Nanobody design against a DUF192 domain-containing protein from Chloroflexota

The surface this nanobody covers on its target, a DUF192 domain-containing protein from Chloroflexota, is mostly greasy. Helical and loop residues form a patch of aromatic and aliphatic side chains, with an arginine at one side and a histidine among the loops. The sequence used may be a single domain of the full protein. Every structure and outcome below was computed, not measured, so experiments could give a different picture of binding.

Target sequence: MLRKIEISVNYQPLENPILAIYCDTFFCRLRGFMFRHEISHDEGLLLVQNRDSKADSSIHMLAVFMDLAIVWIDSNFSVVDVVLAKSWHPAYFPSHPARYTLEIHPDRISDFKVGDKVSFNEI

Starting nanobody sequence: QVQLQESGGGLVQAGGSLRLSCAASAALSDILVVGWYRQAPGKERAAAAAAAFSGETAAADSVKGRFTISRDNAKNTVYLQMNSLKPEDTAVYYCAAVLISRPGRVYWGQGTQVTVSS

Structure prediction before any mutation:
Amino acid sequence: MLRKIEISVNYQPLENPILAIYCDTFFCRLRGFMFRHEISHDEGLLLVQNRDSKADSSIHMLAVFMDLAIVWIDSNFSVVDVVLAKSWHPAYFPSHPARYTLEIHPDRISDFKVGDKVSFNEI
Amino acid sequence: QVQLQESGGGLVQAGGSLRLSCAASAALSDILVVGWYRQAPGKERAAAAAAAFSGETAAADSVKGRFTISRDNAKNTVYLQMNSLKPEDTAVYYCAAVLISRPGRVYWGQGTQVTVSS
Repeated sequence: MLRKIEISVNYQPLENPILAIYCDTFFCRLRGFMFRHEISHDEGLLLVQNRDSKADSSIHMLAVFMDLAIVWIDSNFSVVDVVLAKSWHPAYFPSHPARYTLEIHPDRISDFKVGDKVSFNEI
Repeated sequence: QVQLQESGGGLVQAGGSLRLSCAASAALSDILVVGWYRQAPGKERAAAAAAAFSGETAAADSVKGRFTISRDNAKNTVYLQMNSLKPEDTAVYYCAAVLISRPGRVYWGQGTQVTVSS
């Protein structure tokens, strides 16, 4: 059964919630949003690693048919990098080590900035 | 680490077909996704097709219906079948792979030239 979480930013719920799948298994992380052509504005995927790492939290966009906003979050729950990842672009990597990679609709990129504190609230 | 070796490029007339091969030094079961990219003169490298280890395949919109990616696990080889070729398909074609063990690292082949004459 897939765990879902709601994202809060700087200790406040977002006015328009993001509901993300908590993706902490190897195969969940491997699949990501490959072969998807669209993503809902409230939909997200939180890729969960065991530790802060640039390499482990890096992503590819092969076979991803839509752009994604990518938010990298460290083990202290601080946003360390935010990018717009373009469909089919080979790879993106955070500027600082991250444990969590949040993949969400491109229009949600403005909900996050470097230095924000985030919380994952189980639903 | 994986080494990728492309072959099968060449000169072909418009409307013709070519089949590109990408031989991988690793078993295809170790490759999360393998794809083909192409770079025309003066342009950025652009996607053509990809195949995931799950068996799922996809083609970029610009070549959908004309290009088909396939795999031969016994030979550790990925193919790009290119049909109904147009002069606009002239490019260096690169094989790219992402290993299951390194999902943010993309390995590239050296490229093979495809030239489509009118």

Numbering runs sequentially along each chain, so nanobody positions do not follow an antibody scheme.

In the starting design, all three CDRs and part of the framework touched the target. From CDR1, the binder's Leu32 packed on target Leu30 and Val33 on target Leu62. In CDR2, Ala50 lay on target Trp88, Ala52 on Phe35, and Ala58 on Phe35 and Phe65, while Glu56 formed a salt bridge with target Arg31. In CDR3, Val98 covered target His60 and Leu62, Ile100 covered Phe26 and Leu30, and Val106 sat on Pro90. The framework added Tyr37, which packed on target Leu62 and whose side chain hydrogen-bonded to the backbone of Trp88, along with Ala47 on Trp88 and Trp108 on Pro90.

The modeled complex suggested that G35L, versus the running best (here the starting design), loosened binding to the target, and by a large margin. Gly35 is in CDR1, where it only grazed target Leu62. With leucine there, the model no longer settled on a reliable placement, so no new contacts can be read. A likely reason is size: a glycine site may have no room for a bulky side chain. The running best was unchanged.

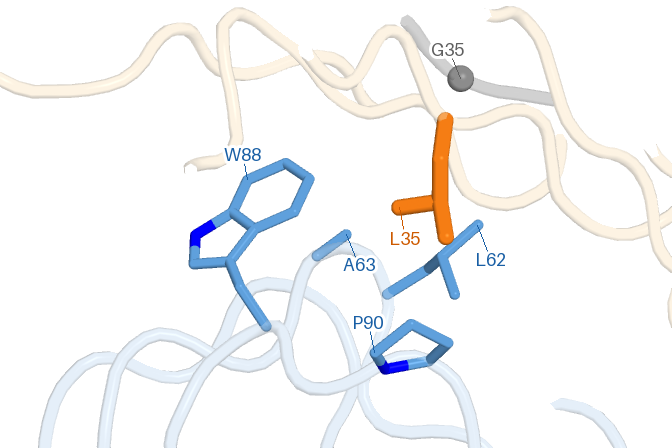
Close-up of G35L laid onto the earlier design's pose, with the old side chain in gray, the new one in orange and target residues Leu62, Ala63, Trp88 and Pro90 in blue. Only one of the repeated predictions is pictured each time, with dashes for its possible hydrogen bonds; only those that persist from model to model count as bonds in the text.

In the L32S, T57F mutant, recognition of the target was predicted to be far poorer than in the running best. Leu32, in CDR1, had packed on target Leu30; Thr57, in CDR2, had made slight contact with target Phe35. The predicted complex was too uncertain to show what Ser32 or Phe57 did instead. Because the two substitutions came together, the loss cannot be assigned to either, and the contacts do not explain it. The starting design remained the running best.

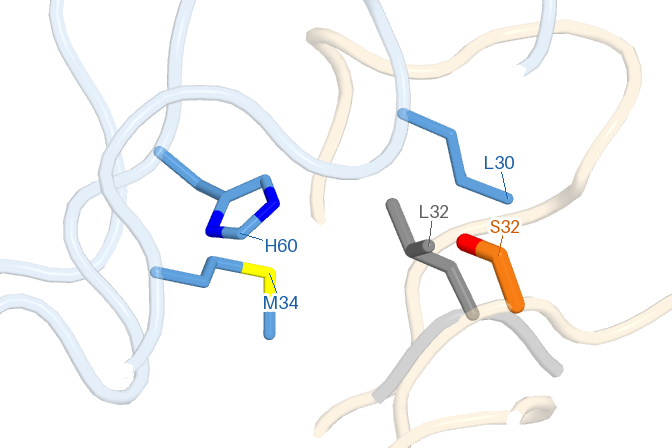
Close-up of L32S, with target residues Leu30, Met34 and His60.

The S54D, T57R pair of substitutions was predicted to enhance affinity for the target, a plain gain over the running best. Both positions are in CDR2. Ser54 had made no lasting contact, whereas Asp54 formed a salt bridge with target Arg31. Arg57 touched target Phe35 only lightly, as Thr57 had. Elsewhere, the binder's Val33 gained packing on target Met34. The opposite charges of Asp54 and Arg31 offer a plausible reason, though the pair was not separated here. This mutant became the running best.

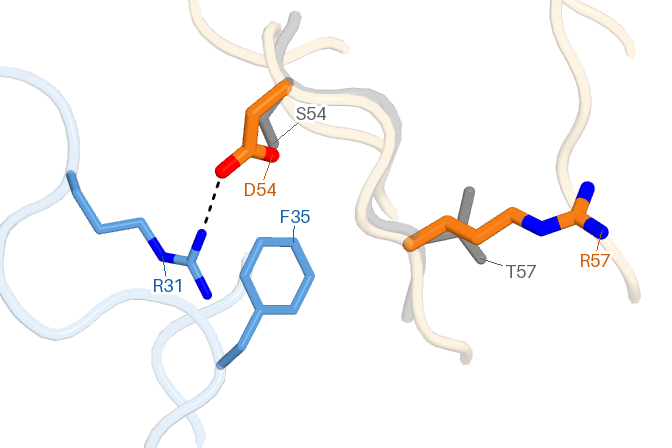
Close-up of S54D and T57R, with target residues Arg31 and Phe35.

Predicted binding strength for the V106F mutant seemed far lower than for the running best. Val106, in CDR3, had packed on target Pro90. Phe106 kept that contact and added His60 and Leu62, and the binder's Ala50 also reached Leu62. In exchange, Val98 lost its packing on target Leu62 and Phe53 lost its packing on Leu30. The larger ring may have crowded Val98 off Leu62, so a side chain with more contacts of its own did not make a better interface. The running best stayed as it was.

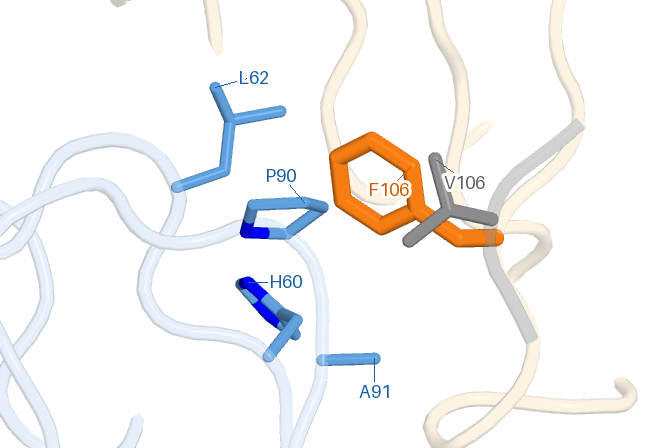
Close-up of V106F, with target residues His60, Leu62, Pro90 and Ala91.

The modeled complex suggested that D30N, versus the running best, left binding to the target about the same. Asp30 is in CDR1 and had no lasting contact with the target; nor did Asn30. Removing a negative charge probably mattered little because the side chain was not engaged in either form. The substitution was not carried forward.

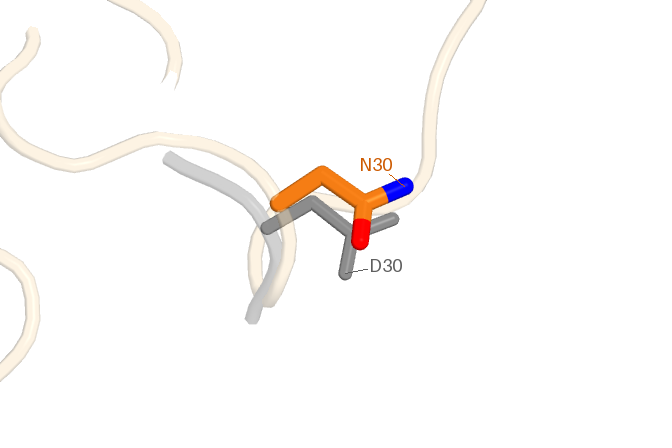
Close-up of D30N, with no target residue close enough to be drawn.

In the G35F mutant, recognition of the target was predicted to be far poorer than in the running best. This was the CDR1 glycine that grazed target Leu62. With phenylalanine in its place, the model again gave no dependable arrangement of the two proteins, so the new side chain's contacts are unknown. The result fits the same inference as G35L, that this site has little space for a large side chain. The running best was kept.

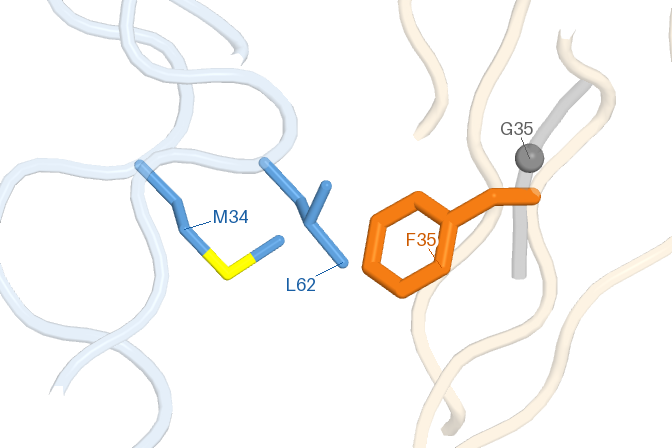
Close-up of G35F, with target residues Met34 and Leu62.

The L32N, R57T pair of substitutions was predicted to enhance affinity for the target, again a plain gain over the running best. In CDR1, Asn32 kept the packing on target Leu30 that Leu32 had made, and its side chain added a hydrogen bond to the backbone of Leu30. In CDR2, Thr57 restored the starting residue and still only brushed target Phe35. Around them, the binder's Phe53 gained packing on target Phe27 and Met34, and Pro103 gained packing on Asp56. The polar group of Asn32 may have helped by adding a hydrogen bond without giving up the packing, but the two substitutions were not tested apart. This mutant became the running best.

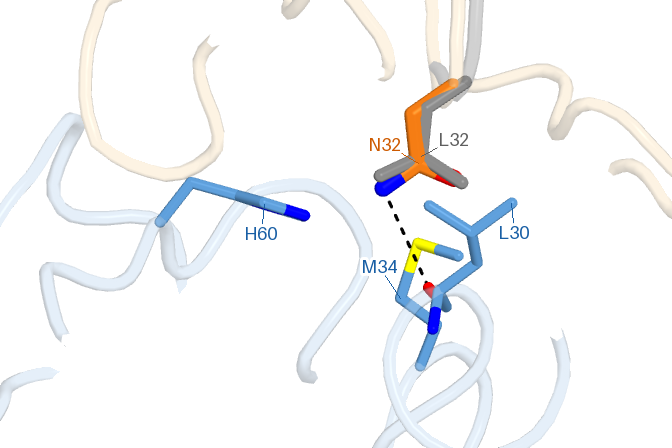
Close-up of L32N, with target residues Leu30, Met34 and His60.

Predicted binding strength for the A52Q mutant seemed plainly higher than for the running best. Ala52, in CDR2, had packed on target Met34 and Phe35. Gln52 kept both contacts and added two hydrogen bonds, one to the backbone of Leu30 and one to Arg31. There were losses too: the binder's Glu56 gave up its salt bridge with target Arg31, and Phe53 its packing on Met34. The longer, polar side chain probably more than repaid them by bonding while still covering the greasy residues. As a single substitution, A52Q can take the credit for this gain. It became the running best.

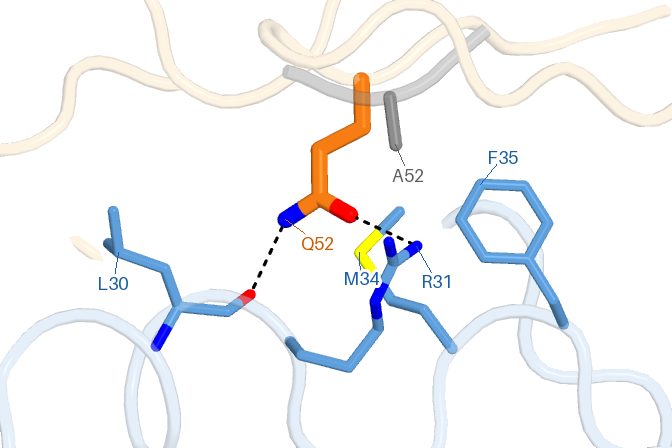
Close-up of A52Q, with target residues Leu30, Arg31, Met34 and Phe35.

The modeled complex suggested that V98S, versus the running best, loosened binding to the target by a large margin. Val98, in CDR3, had packed on target His60 and Leu62. Ser98 kept only a light touch on His60. The binder's Val33 gained packing on His60, but Pro103 lost both its packing on target Asp56 and a backbone-to-backbone hydrogen bond with His60. Serine is smaller and more polar than valine, which probably suits this greasy spot poorly. The running best did not change.

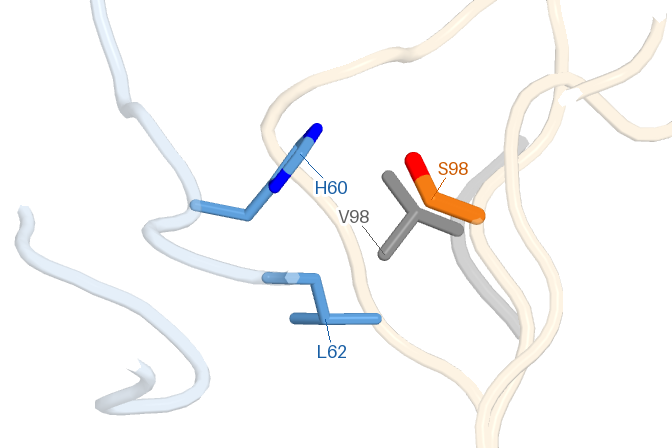
Close-up of V98S, with target residues His60 and Leu62.

In a second V106F mutant, now built on the newer running best, recognition of the target was predicted to be poorer than in that design. Phe106 packed on target His60, Leu62, Pro90 and Ala91, where Val106 had covered Pro90 alone. The binder's Tyr37 gained packing on Pro90 and Ala50 on Leu62. Val98 again lost its packing on target Leu62, and Pro103 lost its backbone hydrogen bond with His60. As before, the bulk of the ring seems to have disturbed its CDR3 neighbors. The running best was retained.

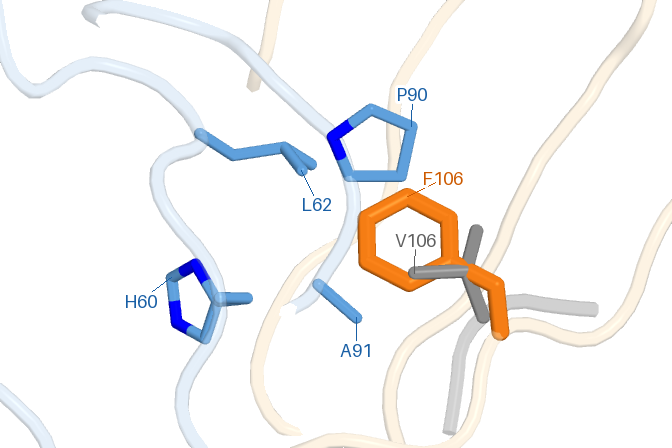
Close-up of V106F on the newer running best, with target residues His60, Leu62, Pro90 and Ala91.

The N32L, V106T pair of substitutions was predicted to reduce affinity for the target greatly. In the running best, Asn32 packed on target Leu30 and Val106 on target Pro90. N32L put the starting residue back in CDR1, while V106T placed a polar side chain of similar size in CDR3. No trustworthy complex was predicted, so neither new residue's contacts are known, and the loss cannot be divided between them. The running best stood.

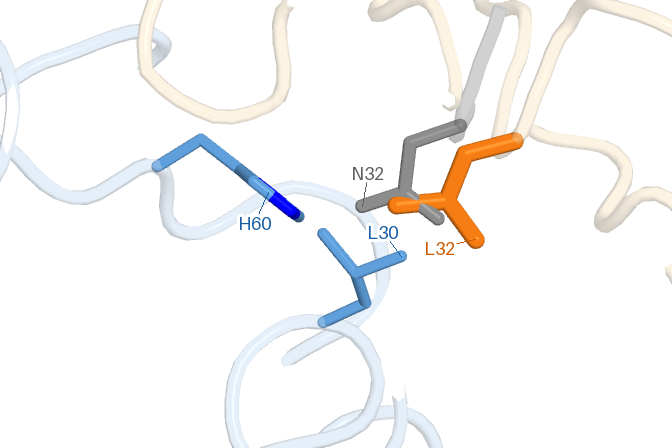
Close-up of N32L, with target residues Leu30 and His60.

Predicted binding strength for the I100V, V106F mutant seemed lower than for the running best. Both positions are in CDR3. Val100 kept the packing of Ile100 on target Phe26 and Leu30. Phe106 spread over target His60, Leu62, Pro90 and Ala91, and the changes elsewhere matched those of V106F alone: Tyr37 gained Pro90 and Ala50 gained Leu62, while Val98 lost Leu62 and Pro103 lost its backbone hydrogen bond with His60. The bulk of Phe106 is the likelier cause, since V106F alone had also been predicted worse. The running best was unchanged.

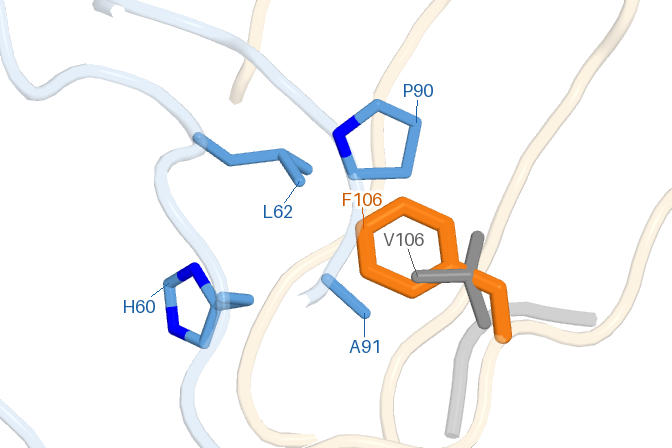
Close-up of V106F from the mutant that also carried I100V, with target residues His60, Leu62, Pro90 and Ala91.

The modeled complex suggested that D30N with V98F, versus the running best, loosened binding to the target. Asn30 in CDR1, like Asp30, had no lasting contact. In CDR3, Phe98 kept the packing of Val98 on target His60 and Leu62 and added Pro90. The binder's Tyr37 gained packing on Pro90 and Ala50 on Leu62, but Val106 lost its place on Pro90 and Pro103 its backbone hydrogen bond with His60. The larger ring may have pushed Val106 aside, although the pair leaves some doubt. The running best was kept.

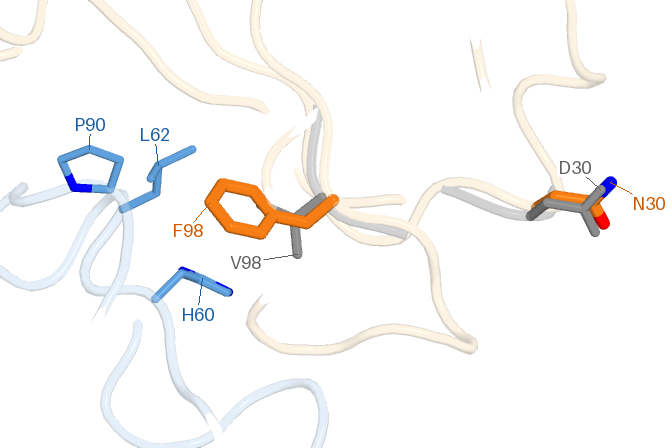
Close-up of V98F and D30N, with target residues His60, Leu62 and Pro90.

In the V98F, I100V mutant, recognition of the target was predicted to be far poorer than in the running best. Phe98 again packed on target His60, Leu62 and Pro90. Val100 held on to target Phe26 but lost the packing on Leu30 that Ile100 had made. The binder's Ala50 gained Leu62, while Val106 lost Pro90 and Pro103 lost its backbone hydrogen bond with His60. One bulkier and one smaller side chain may together have upset the fit of CDR3, but their shares cannot be separated. The running best remained in place.

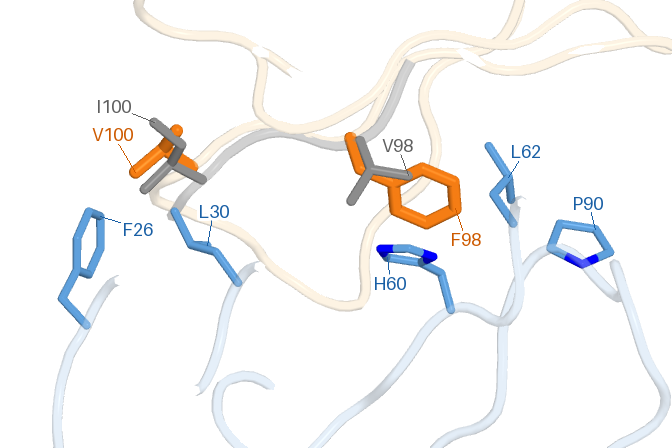
Close-up of V98F and I100V, with target residues Phe26, Leu30, His60, Leu62 and Pro90.

The V33I, R102S pair of substitutions was predicted to reduce affinity for the target greatly. In CDR1, Ile33 packed on target Met34 and Leu62, just as Val33 had. In CDR3, Arg102 had brushed target Ala55, and Ser102 had no lasting contact. The binder's Pro103 also lost its packing on target Asp56. These small changes do not account for so large a predicted loss, and nothing shows which substitution was responsible. The running best was not replaced.

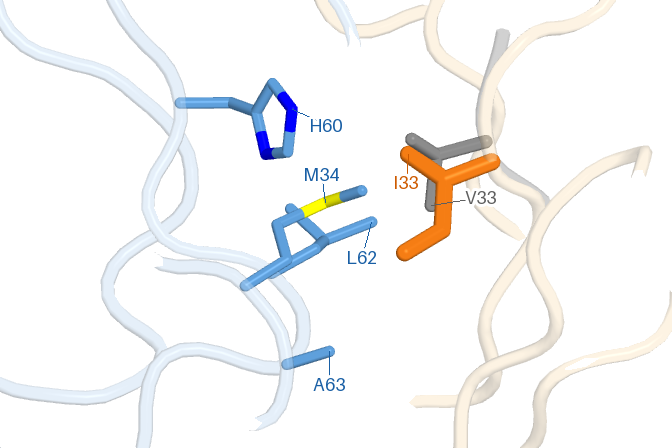
Close-up of V33I, with target residues Met34, His60, Leu62 and Ala63.

Predicted binding strength for the I100V mutant seemed about level with the running best. Ile100, in CDR3, had packed on target Phe26 and Leu30, and Val100 packed on the same two residues. Both side chains are greasy and branched, so the slightly smaller one probably served nearly as well. The substitution was not carried forward.

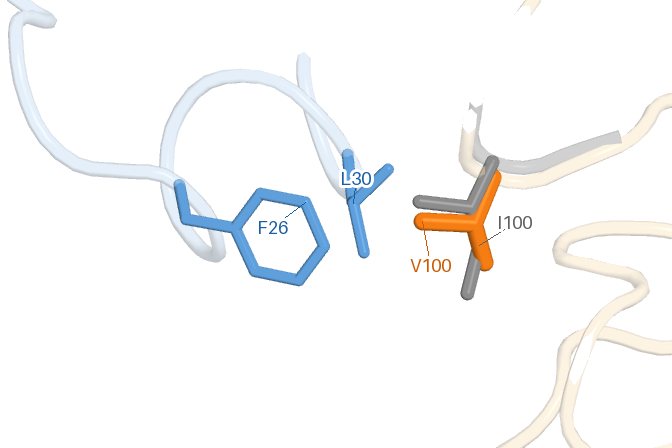
Close-up of I100V, with target residues Phe26 and Leu30.

The modeled complex suggested that V98F with G104E, versus the running best, loosened binding to the target. Both positions are in CDR3. Phe98 packed on target His60, Leu62 and Pro90. Gly104 had lightly touched target Ser58, Ile59, His60 and Ala91, whereas Glu104 packed on Ala55. The binder's Val33 gained His60, Ala50 gained Leu62 and Ala60 gained Trp88, but Val106 lost Pro90 and Pro103 its backbone hydrogen bond with His60. Added bulk in CDR3 may again be to blame, though the pair does not show how much each substitution contributed. The running best stayed the same.

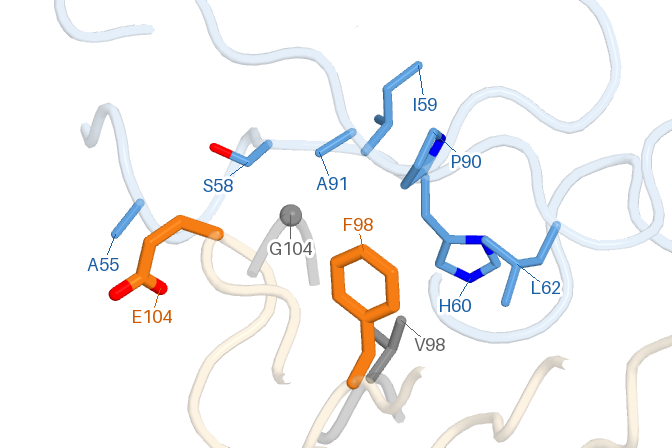
Close-up of V98F and G104E, with target residues Ala55, Ser58, Ile59, His60, Leu62, Pro90 and Ala91.

The overall best was therefore the A52Q mutant, which also carried L32N and S54D and had the starting threonine at position 57. It was predicted to bind far better than the starting design.

Final nanobody sequence: QVQLQESGGGLVQAGGSLRLSCAASAALSDINVVGWYRQAPGKERAAAAAAQFDGETAAADSVKGRFTISRDNAKNTVYLQMNSLKPEDTAVYYCAAVLISRPGRVYWGQGTQVTVSS

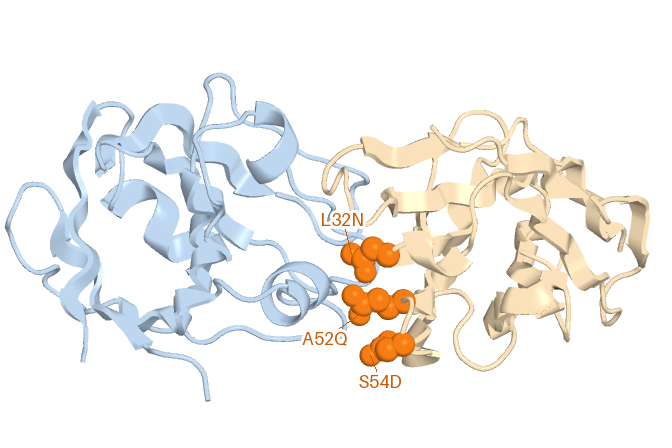
The whole final complex, with the target in pale blue, the nanobody in pale orange and the side chains that differ from the start as orange spheres.

Overall, the predictions favor a binder that covers this target's greasy patch with modest, well-fitted side chains and adds polar groups near target Leu30 and Arg31. The clearest case is position 52, where glutamine could pack on target Met34 and Phe35 and hydrogen-bond as well. Aspartate at 54 suits the positive charge of Arg31, and it stayed in place when Arg57 was reversed, though S54D was never tested alone. Asparagine at 32 looks favorable, with the same reservation, since every change there came with another.

In CDR3, the predictions favor valine at 98, facing target His60 and Leu62. Serine alone was much worse there, and phenylalanine was worse in all three pairs that included it. Valine also looks best at 106, against target Pro90: phenylalanine alone lost ground on two different backgrounds, while threonine was tried only alongside N32L. Position 100 needs a greasy side chain against target Phe26 and Leu30, and isoleucine and valine seemed equivalent when exchanged alone.

The main thing to avoid is bulk where space seems short. Glycine is favored at 35, where both leucine and phenylalanine were predicted to be much worse. At 98 and 106, larger rings gained contacts of their own while neighboring residues lost theirs, so counting a new side chain's contacts is a poor guide. Position 30 appears tolerant. Positions 33, 102 and 104 remain unresolved, because each was changed only as part of a pair.